User: How can a nanobody grip a site made mostly of β-strands, where hydrophobic side chains lie among acidic ones and backbone groups need hydrogen-bond partners? The target is an unclassified Brachyspira protein, or possibly one domain of it.

Target: MDLVTKYLDDHKIDFNILTESIITIWHNDTFFEILKDDTKYIIKTCNEELDFKVLETSFDVGNLIFKLAKILNYPI

Starting nanobody: QLQLVESGGGLVQAGGSLRLSCTASGSTNEMGWFRQGPGKEREFVAVIIIIVGRLYYVDSVKGRFTISRDNAKNTLYLQMNSLKSEDTAVYYCAAIIRYREYWDYWGKGTRVTVSS

Predicted starting complex, target first:
């Protein structure tokens, strides 16, 4: 997760590290969360009704950052 | 400077319940409960994301513990039901007050002892 937080900080994106496995992101009035387990990373978002959905799943941090950059509309 | 004051700890028999409280002296982005059991590292228990109301729990407490917040009182709660001996720990209230910050604000902790 250190590379993810460096990417977010470099772009001045609002985020918090809740645990070693949970990052929250607030971008353009949209909430995202990054969840990590032993095997993968998951990007979720929620709507105004607090229904969470999976946007992306990645099995390595490089692919995660690539997908995150597309979702947030930022360069790598 | 943000201050966090916990209360509600004590001695309880297994299967019992306790409610922990934490009052914050100001606004926060996230609030949560952590605990440290005897001979263990501090572990995450539960967190609330205040703006969206999203809740996170460690797996070992799901279905037994409920985190909640009274926005008017700036007070965080942890309702602990069906307590087990492994829940014995010092419970800490913690907060993050700004984006791109960490859990930098901690209460002094409240001790919970679960006896059989």
């Amino acid at each position: 997760m250190d590379l993810v937080t460096k990417y977010l900080d470099d772009h001045k994106i609002d985020f918090n590290i809740l645990t070693e496995s949970i990052i929250t992101i607030w971008h353009n009035d949209t909430f995202f969360e990054i969840l990590k387990d032993d095997t993968k990373y998951i990007i979720k978002t929620c709507n105004e009704e607090l229904d969470f959905k999976v946007l992306e799943t990645s099995f390595d941090v490089g692919n995660l950052i690539f997908k995150l950059a597309k979702i947030l509309n930022y360069p790598i | 400077q943000l201050q966090l004051v916990e209360s509600g700890g004590g001695l309880v028999q297994a299967g019992g319940s306790l409610r922990l409280s934490c009052t914050a002296s100001g606004s926060t982005n996230e609030m949560g409960w952590f605990r440290q059991g005897p001979g263990k590292e501090r572990e995450f228990v539960a967190v609330i994301i205040i703006i969206v109301g999203r809740l996170y729990y460690v797996d070992s407490v799901k279905g037994r513990f409920t985190i909640s917040r009274d926005n008017a009182k700036n007070t965080l709660y942890l309702q602990m039901n069906s307590l087990k001996s492994e829940d014995t720990a010092v419970y800490y209230c913690a907060a993050i007050i700004r984006y791109r910050e960490y859990w930098d604000y901690w209460g002094k902790g409240t001790r919970v002892t679960v006896s059989s």

Advisor: It has to cover the nonpolar surface while satisfying the polar groups it shields from water. All structures and binding effects discussed here are computed, not measured. Numbering is sequential along each chain and follows no antibody scheme. Each variant is compared with the incumbent, the best design so far.

User: What does R100W do in the binder's CDR3 loop?

Advisor: Predicted binding is reduced. Tryptophan keeps arginine's backbone hydrogen bond with target F15 and still lies along target K12 to F15, but the salt bridge to target D9 disappears. That charge pair probably matters, though binder V47 and W103 also lose contact with target L18.

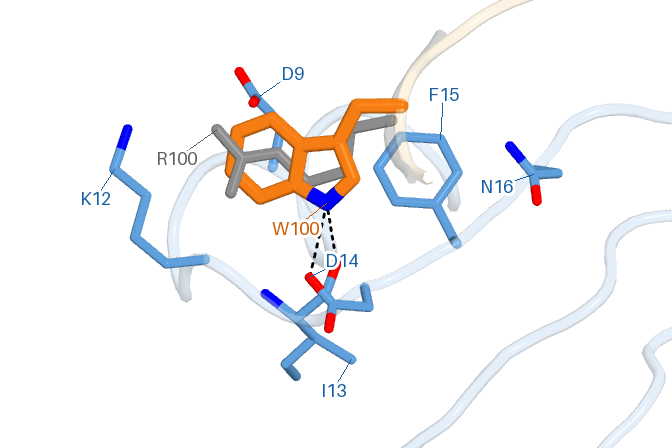
R100W near target D9 and F15, with the old side chain gray, the new one orange and target residues blue. Here and below, any dashes link polar atoms that lie close in one sampled model; a bond that most other predictions lack is treated as absent in the text.

User: What about R54W+I96L?

Advisor: Predicted binding is greatly reduced. In the incumbent, R54 forms a salt bridge with target E33 and I96 rests on target N16. The variant cannot be placed reliably, so its contacts are unknown, and neither substitution can be blamed alone.

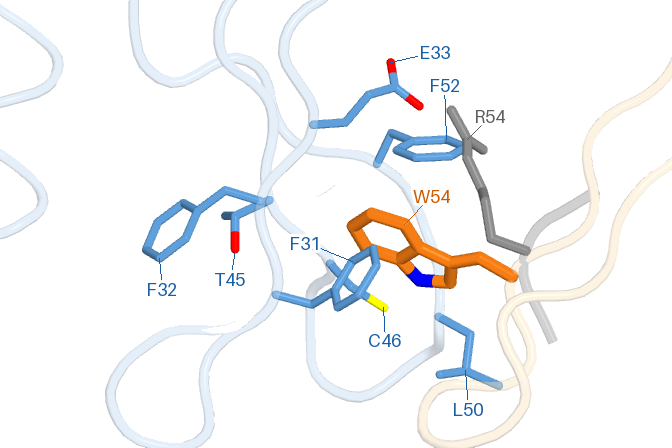
R54W beside target F31, E33 and F52.

User: And Y56Q?

Advisor: It is predicted to diminish binding. Glutamine preserves the hydrogen bond to target E33 and the contact with target I22, but loses tyrosine's packing against target L18 and E33. The ring appears to contribute something that the hydrogen bond cannot replace.

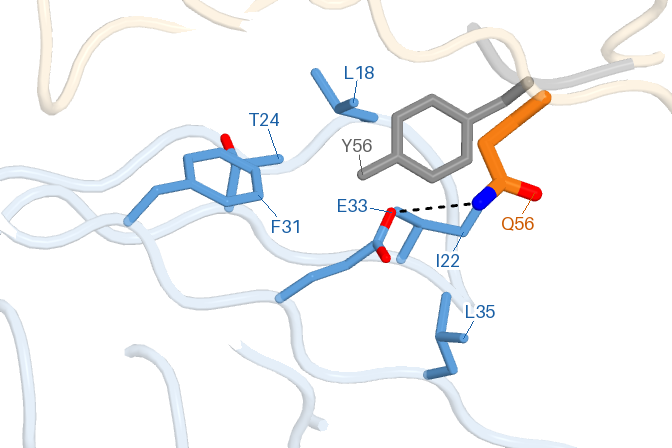
Y56Q among target L18, I22 and E33.

User: How does E30D+V52I fare?

Advisor: Predicted binding is improved, and this becomes the incumbent. I52 meets the same target residues as valine, W26, F31 and L50, perhaps filling that hydrophobic patch better. The shorter D30 still touches target L18 but lets go of target N16, which now bonds to the backbone of binder R98 and E101 instead of R100. Either substitution could be responsible.

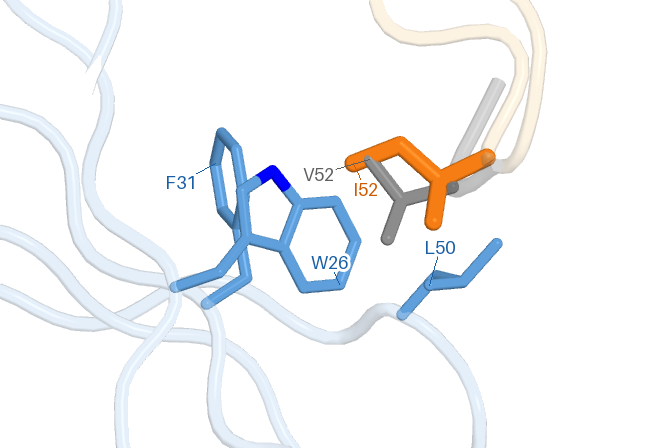
V52I against target W26, F31 and L50.

User: What follows from E101T?

Advisor: Predicted binding is reduced. E101 bonds to target N16 through its backbone, whereas threonine only grazes that strand, and binder R98 loses its bond to the same residue. A β-branched side chain may shift the loop's shape.

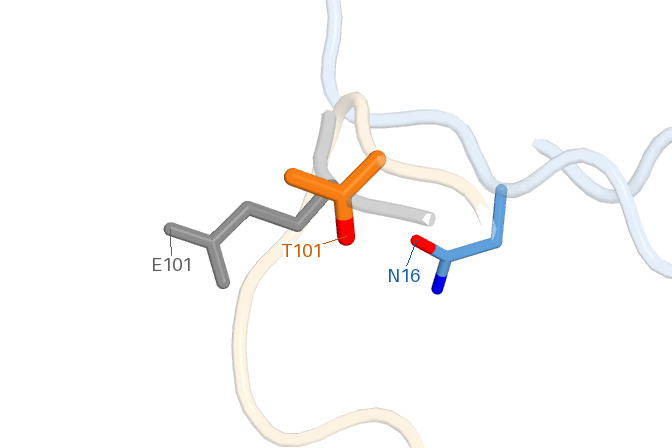
E101T near target N16.

User: And Y99K?

Advisor: This substitution is predicted to diminish binding. Lysine reaches target D14 and W26, as tyrosine does, but a flexible chain probably covers them less well than a flat ring. Binder D30 and R100 also give up some packing.

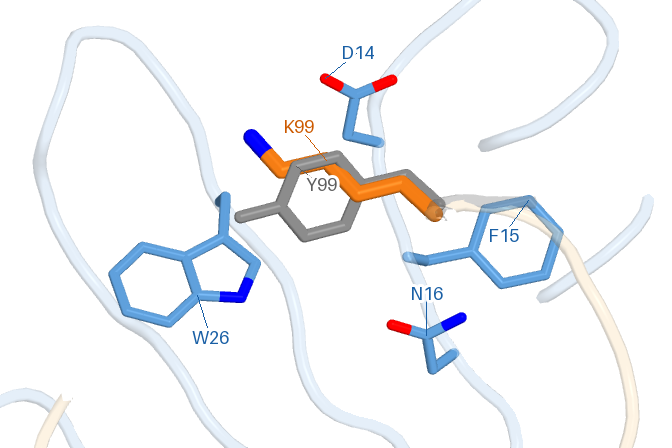
Y99K beside target D14 and W26.

User: What happens with D30N+I96Y?

Advisor: Predicted binding is sharply reduced. Y96 keeps isoleucine's contact with target N16 and extends to target L18, while N30 hardly reaches the leucine that aspartate touches. The larger ring may crowd this corner, but its effect cannot be separated from the loss of charge.

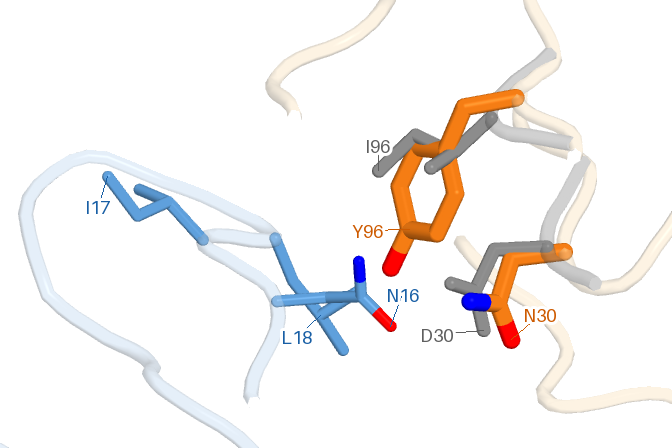
D30N+I96Y around target N16, I17 and L18.

User: What about I52V+R100N?

Advisor: The pair is predicted to diminish binding greatly. N100 hydrogen-bonds to the backbone of target F15, but lacks arginine's salt bridge to target D9 and its packing along target K12 to D14. V52 keeps the same partners with one carbon fewer. Both changes may contribute.

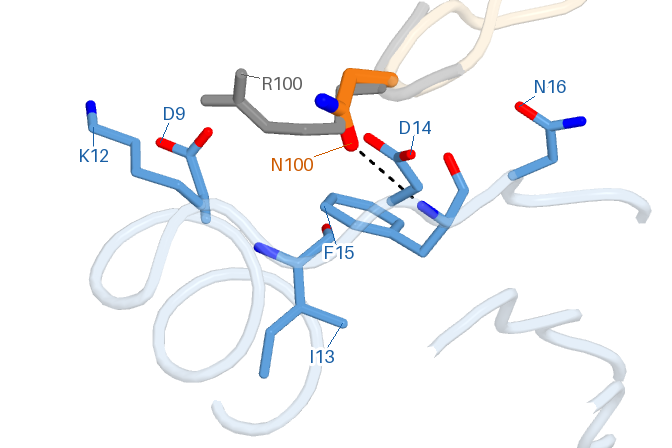
R100N near target D9, K12 and F15.

User: What does I51R do in CDR2?

Advisor: It is predicted to boost binding and is carried forward. Arginine retains isoleucine's contact with target W26 and adds a salt bridge to target D29. Its hydrocarbon stem and charged tip seem well suited to an aromatic ring with an acid nearby.

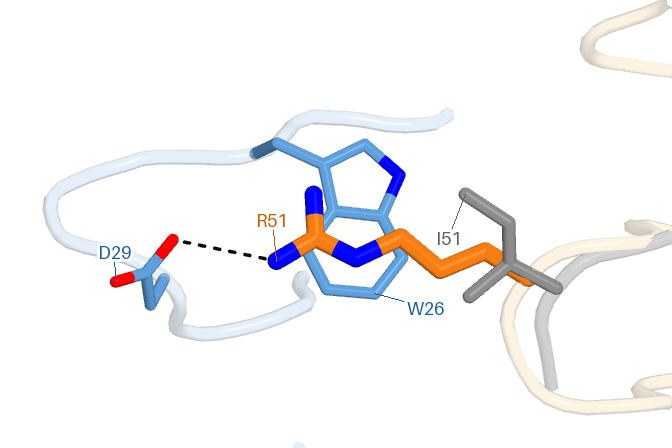
I51R with target W26 and D29.

User: And I49T+Y56N?

Advisor: Predicted binding is strongly reduced. The incumbent's I49 and Y56 together cover target L18, I22, T24 and F31, and the tyrosine bonds to target E33. Smaller polar residues plausibly leave that surface poorly covered, but the variant has no dependable modelled position to confirm it.

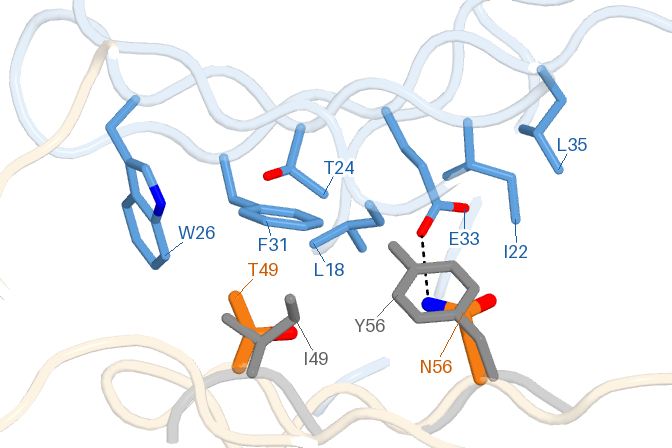
I49T+Y56N near target L18, I22, F31 and E33.

User: How about I49M+I52W?

Advisor: Predicted binding is again greatly reduced. Both of the incumbent's isoleucines lean on target F31, and a longer chain plus a bulky indole may not fit there. That remains a guess, because the variant's placement is uncertain.

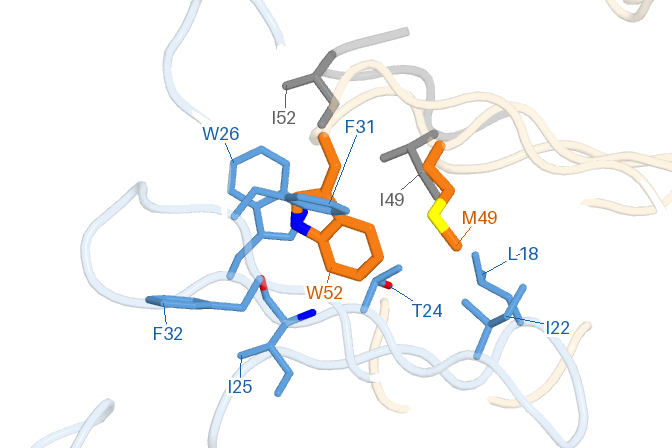
I49M+I52W laid onto the earlier design's pose, near target L18, W26 and F31.

User: What comes of D30K+Y99N?

Advisor: This variant is predicted to diminish binding substantially. K30 keeps contact with target L18 and gains a hydrogen bond to target N16. However, N99 touches only target D14, losing target W26, and binder R51 loses its salt bridge to target D29. Those losses may outweigh the new bond, though the substitutions' separate effects are unknown.

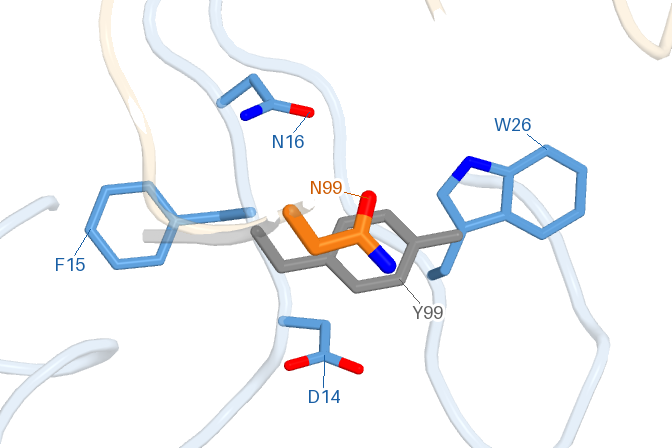
Y99N beside target D14 and W26.

User: And I52V+G53A?

Advisor: Predicted binding is reduced by a wide margin. V52 keeps isoleucine's partners, and binder position 53 has no consistent target contact either way, so local contacts explain little. Elsewhere, target N16 trades its bonds with binder R98 and E101 for one with binder D30. Looser packing or a strained turn without glycine could be involved.

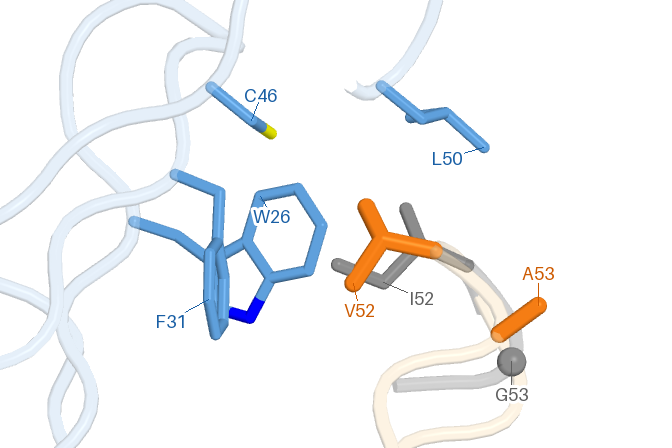
I52V+G53A near target W26, F31 and L50.

User: What does D30E+I49V give?

Advisor: Predicted binding is improved, making this the incumbent. The restored E30 lies against target N16 as well as L18, while the smaller V49 releases target L18 but keeps target F31. Binder N29 gains a hydrogen bond to target N16, and binder I52 reaches target E48. The interface may settle more snugly, though neither substitution earns the credit alone.

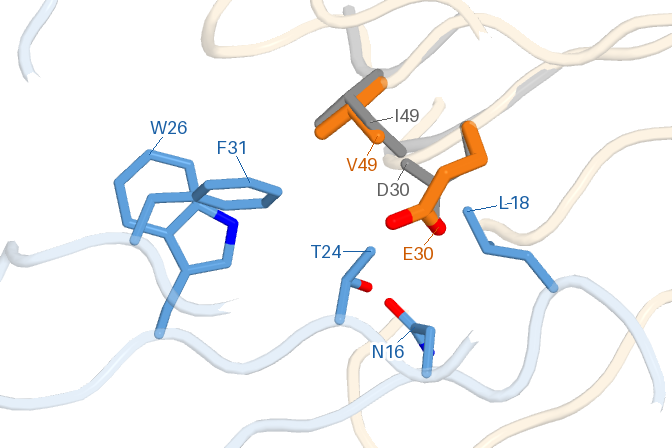
D30E+I49V around target N16, L18 and F31.

User: What about Y99R+R100N?

Advisor: It is predicted to diminish binding severely. R99 keeps tyrosine's partners, target D14 and W26, and N100 holds the backbone bond to target F15, but the salt bridge to target D9 and the contact with target K12 vanish. An arginine one position earlier apparently cannot stand in for R100.

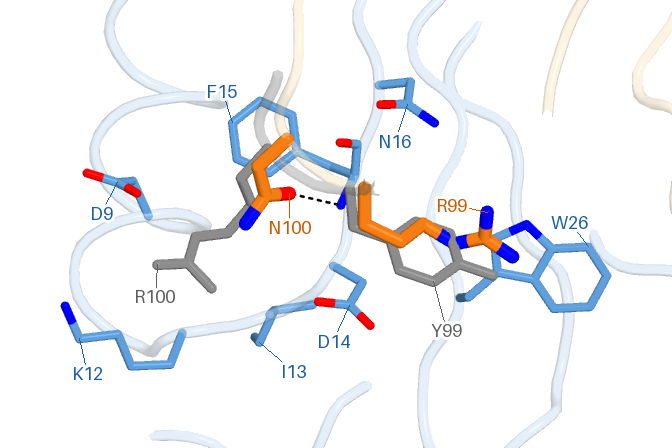
Y99R+R100N near target D9, D14, F15 and W26.

User: And R98S?

Advisor: Predicted binding is essentially unchanged, so the incumbent keeps R98. Both residues bond to target N16 through their backbone, which probably explains why this side-chain swap matters little.

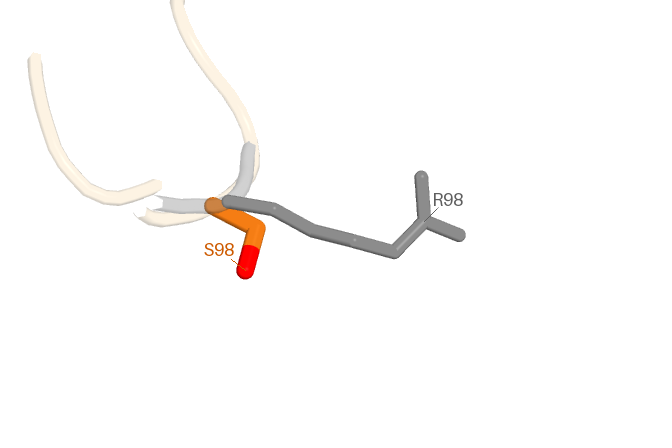
R98S, with no target residue close enough to be drawn.

User: Which design ranks best overall?

Advisor: The one carrying I49V+I51R+V52I, whose predicted binding is greatly improved over the start. Its interface is modelled with confidence.

Best design: QLQLVESGGGLVQAGGSLRLSCTASGSTNEMGWFRQGPGKEREFVAVIVIRIGRLYYVDSVKGRFTISRDNAKNTLYLQMNSLKSEDTAVYYCAAIIRYREYWDYWGKGTRVTVSS

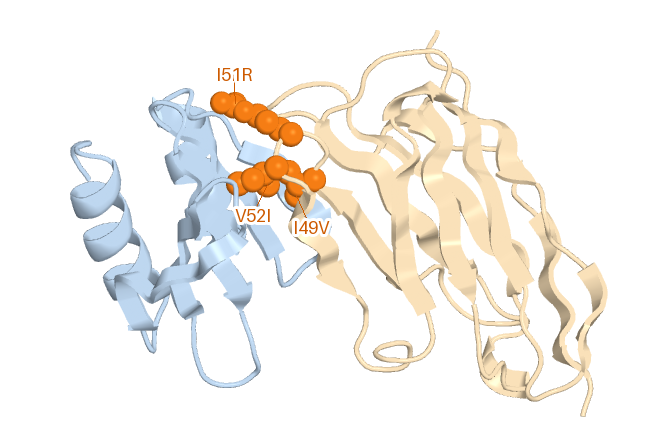
The whole final complex, target pale blue and binder pale orange, with side chains that differ from the start as orange spheres.

User: What does this target want from a binder?

Advisor: The predictions favor a compact hydrophobic center bordered by arginines. Binder V49 and I52 cover target F31, with the isoleucine also reaching target W26 and L50. Binder R51, R54 and R100 pair with target D29, E33 and D9, respectively, although single substitutions support only R51 and R100.

Tyrosine is favored at binder position 56, over target L18, I22 and E33, and at position 99, against target D14 and W26. Along the target strand from F15 to L18, the preferred design makes hydrogen bonds through binder N29, W103 and the backbone of R98, R100 and E101. Of those last three, position 98 tolerates serine.

The predictions argue against replacing binder R100, trading either tyrosine for a nonaromatic polar residue, or putting threonine at 101. Paired substitutions also suggest avoiding methionine at 49 with tryptophan at 52, and caution in changing binder G53, R54 or I96.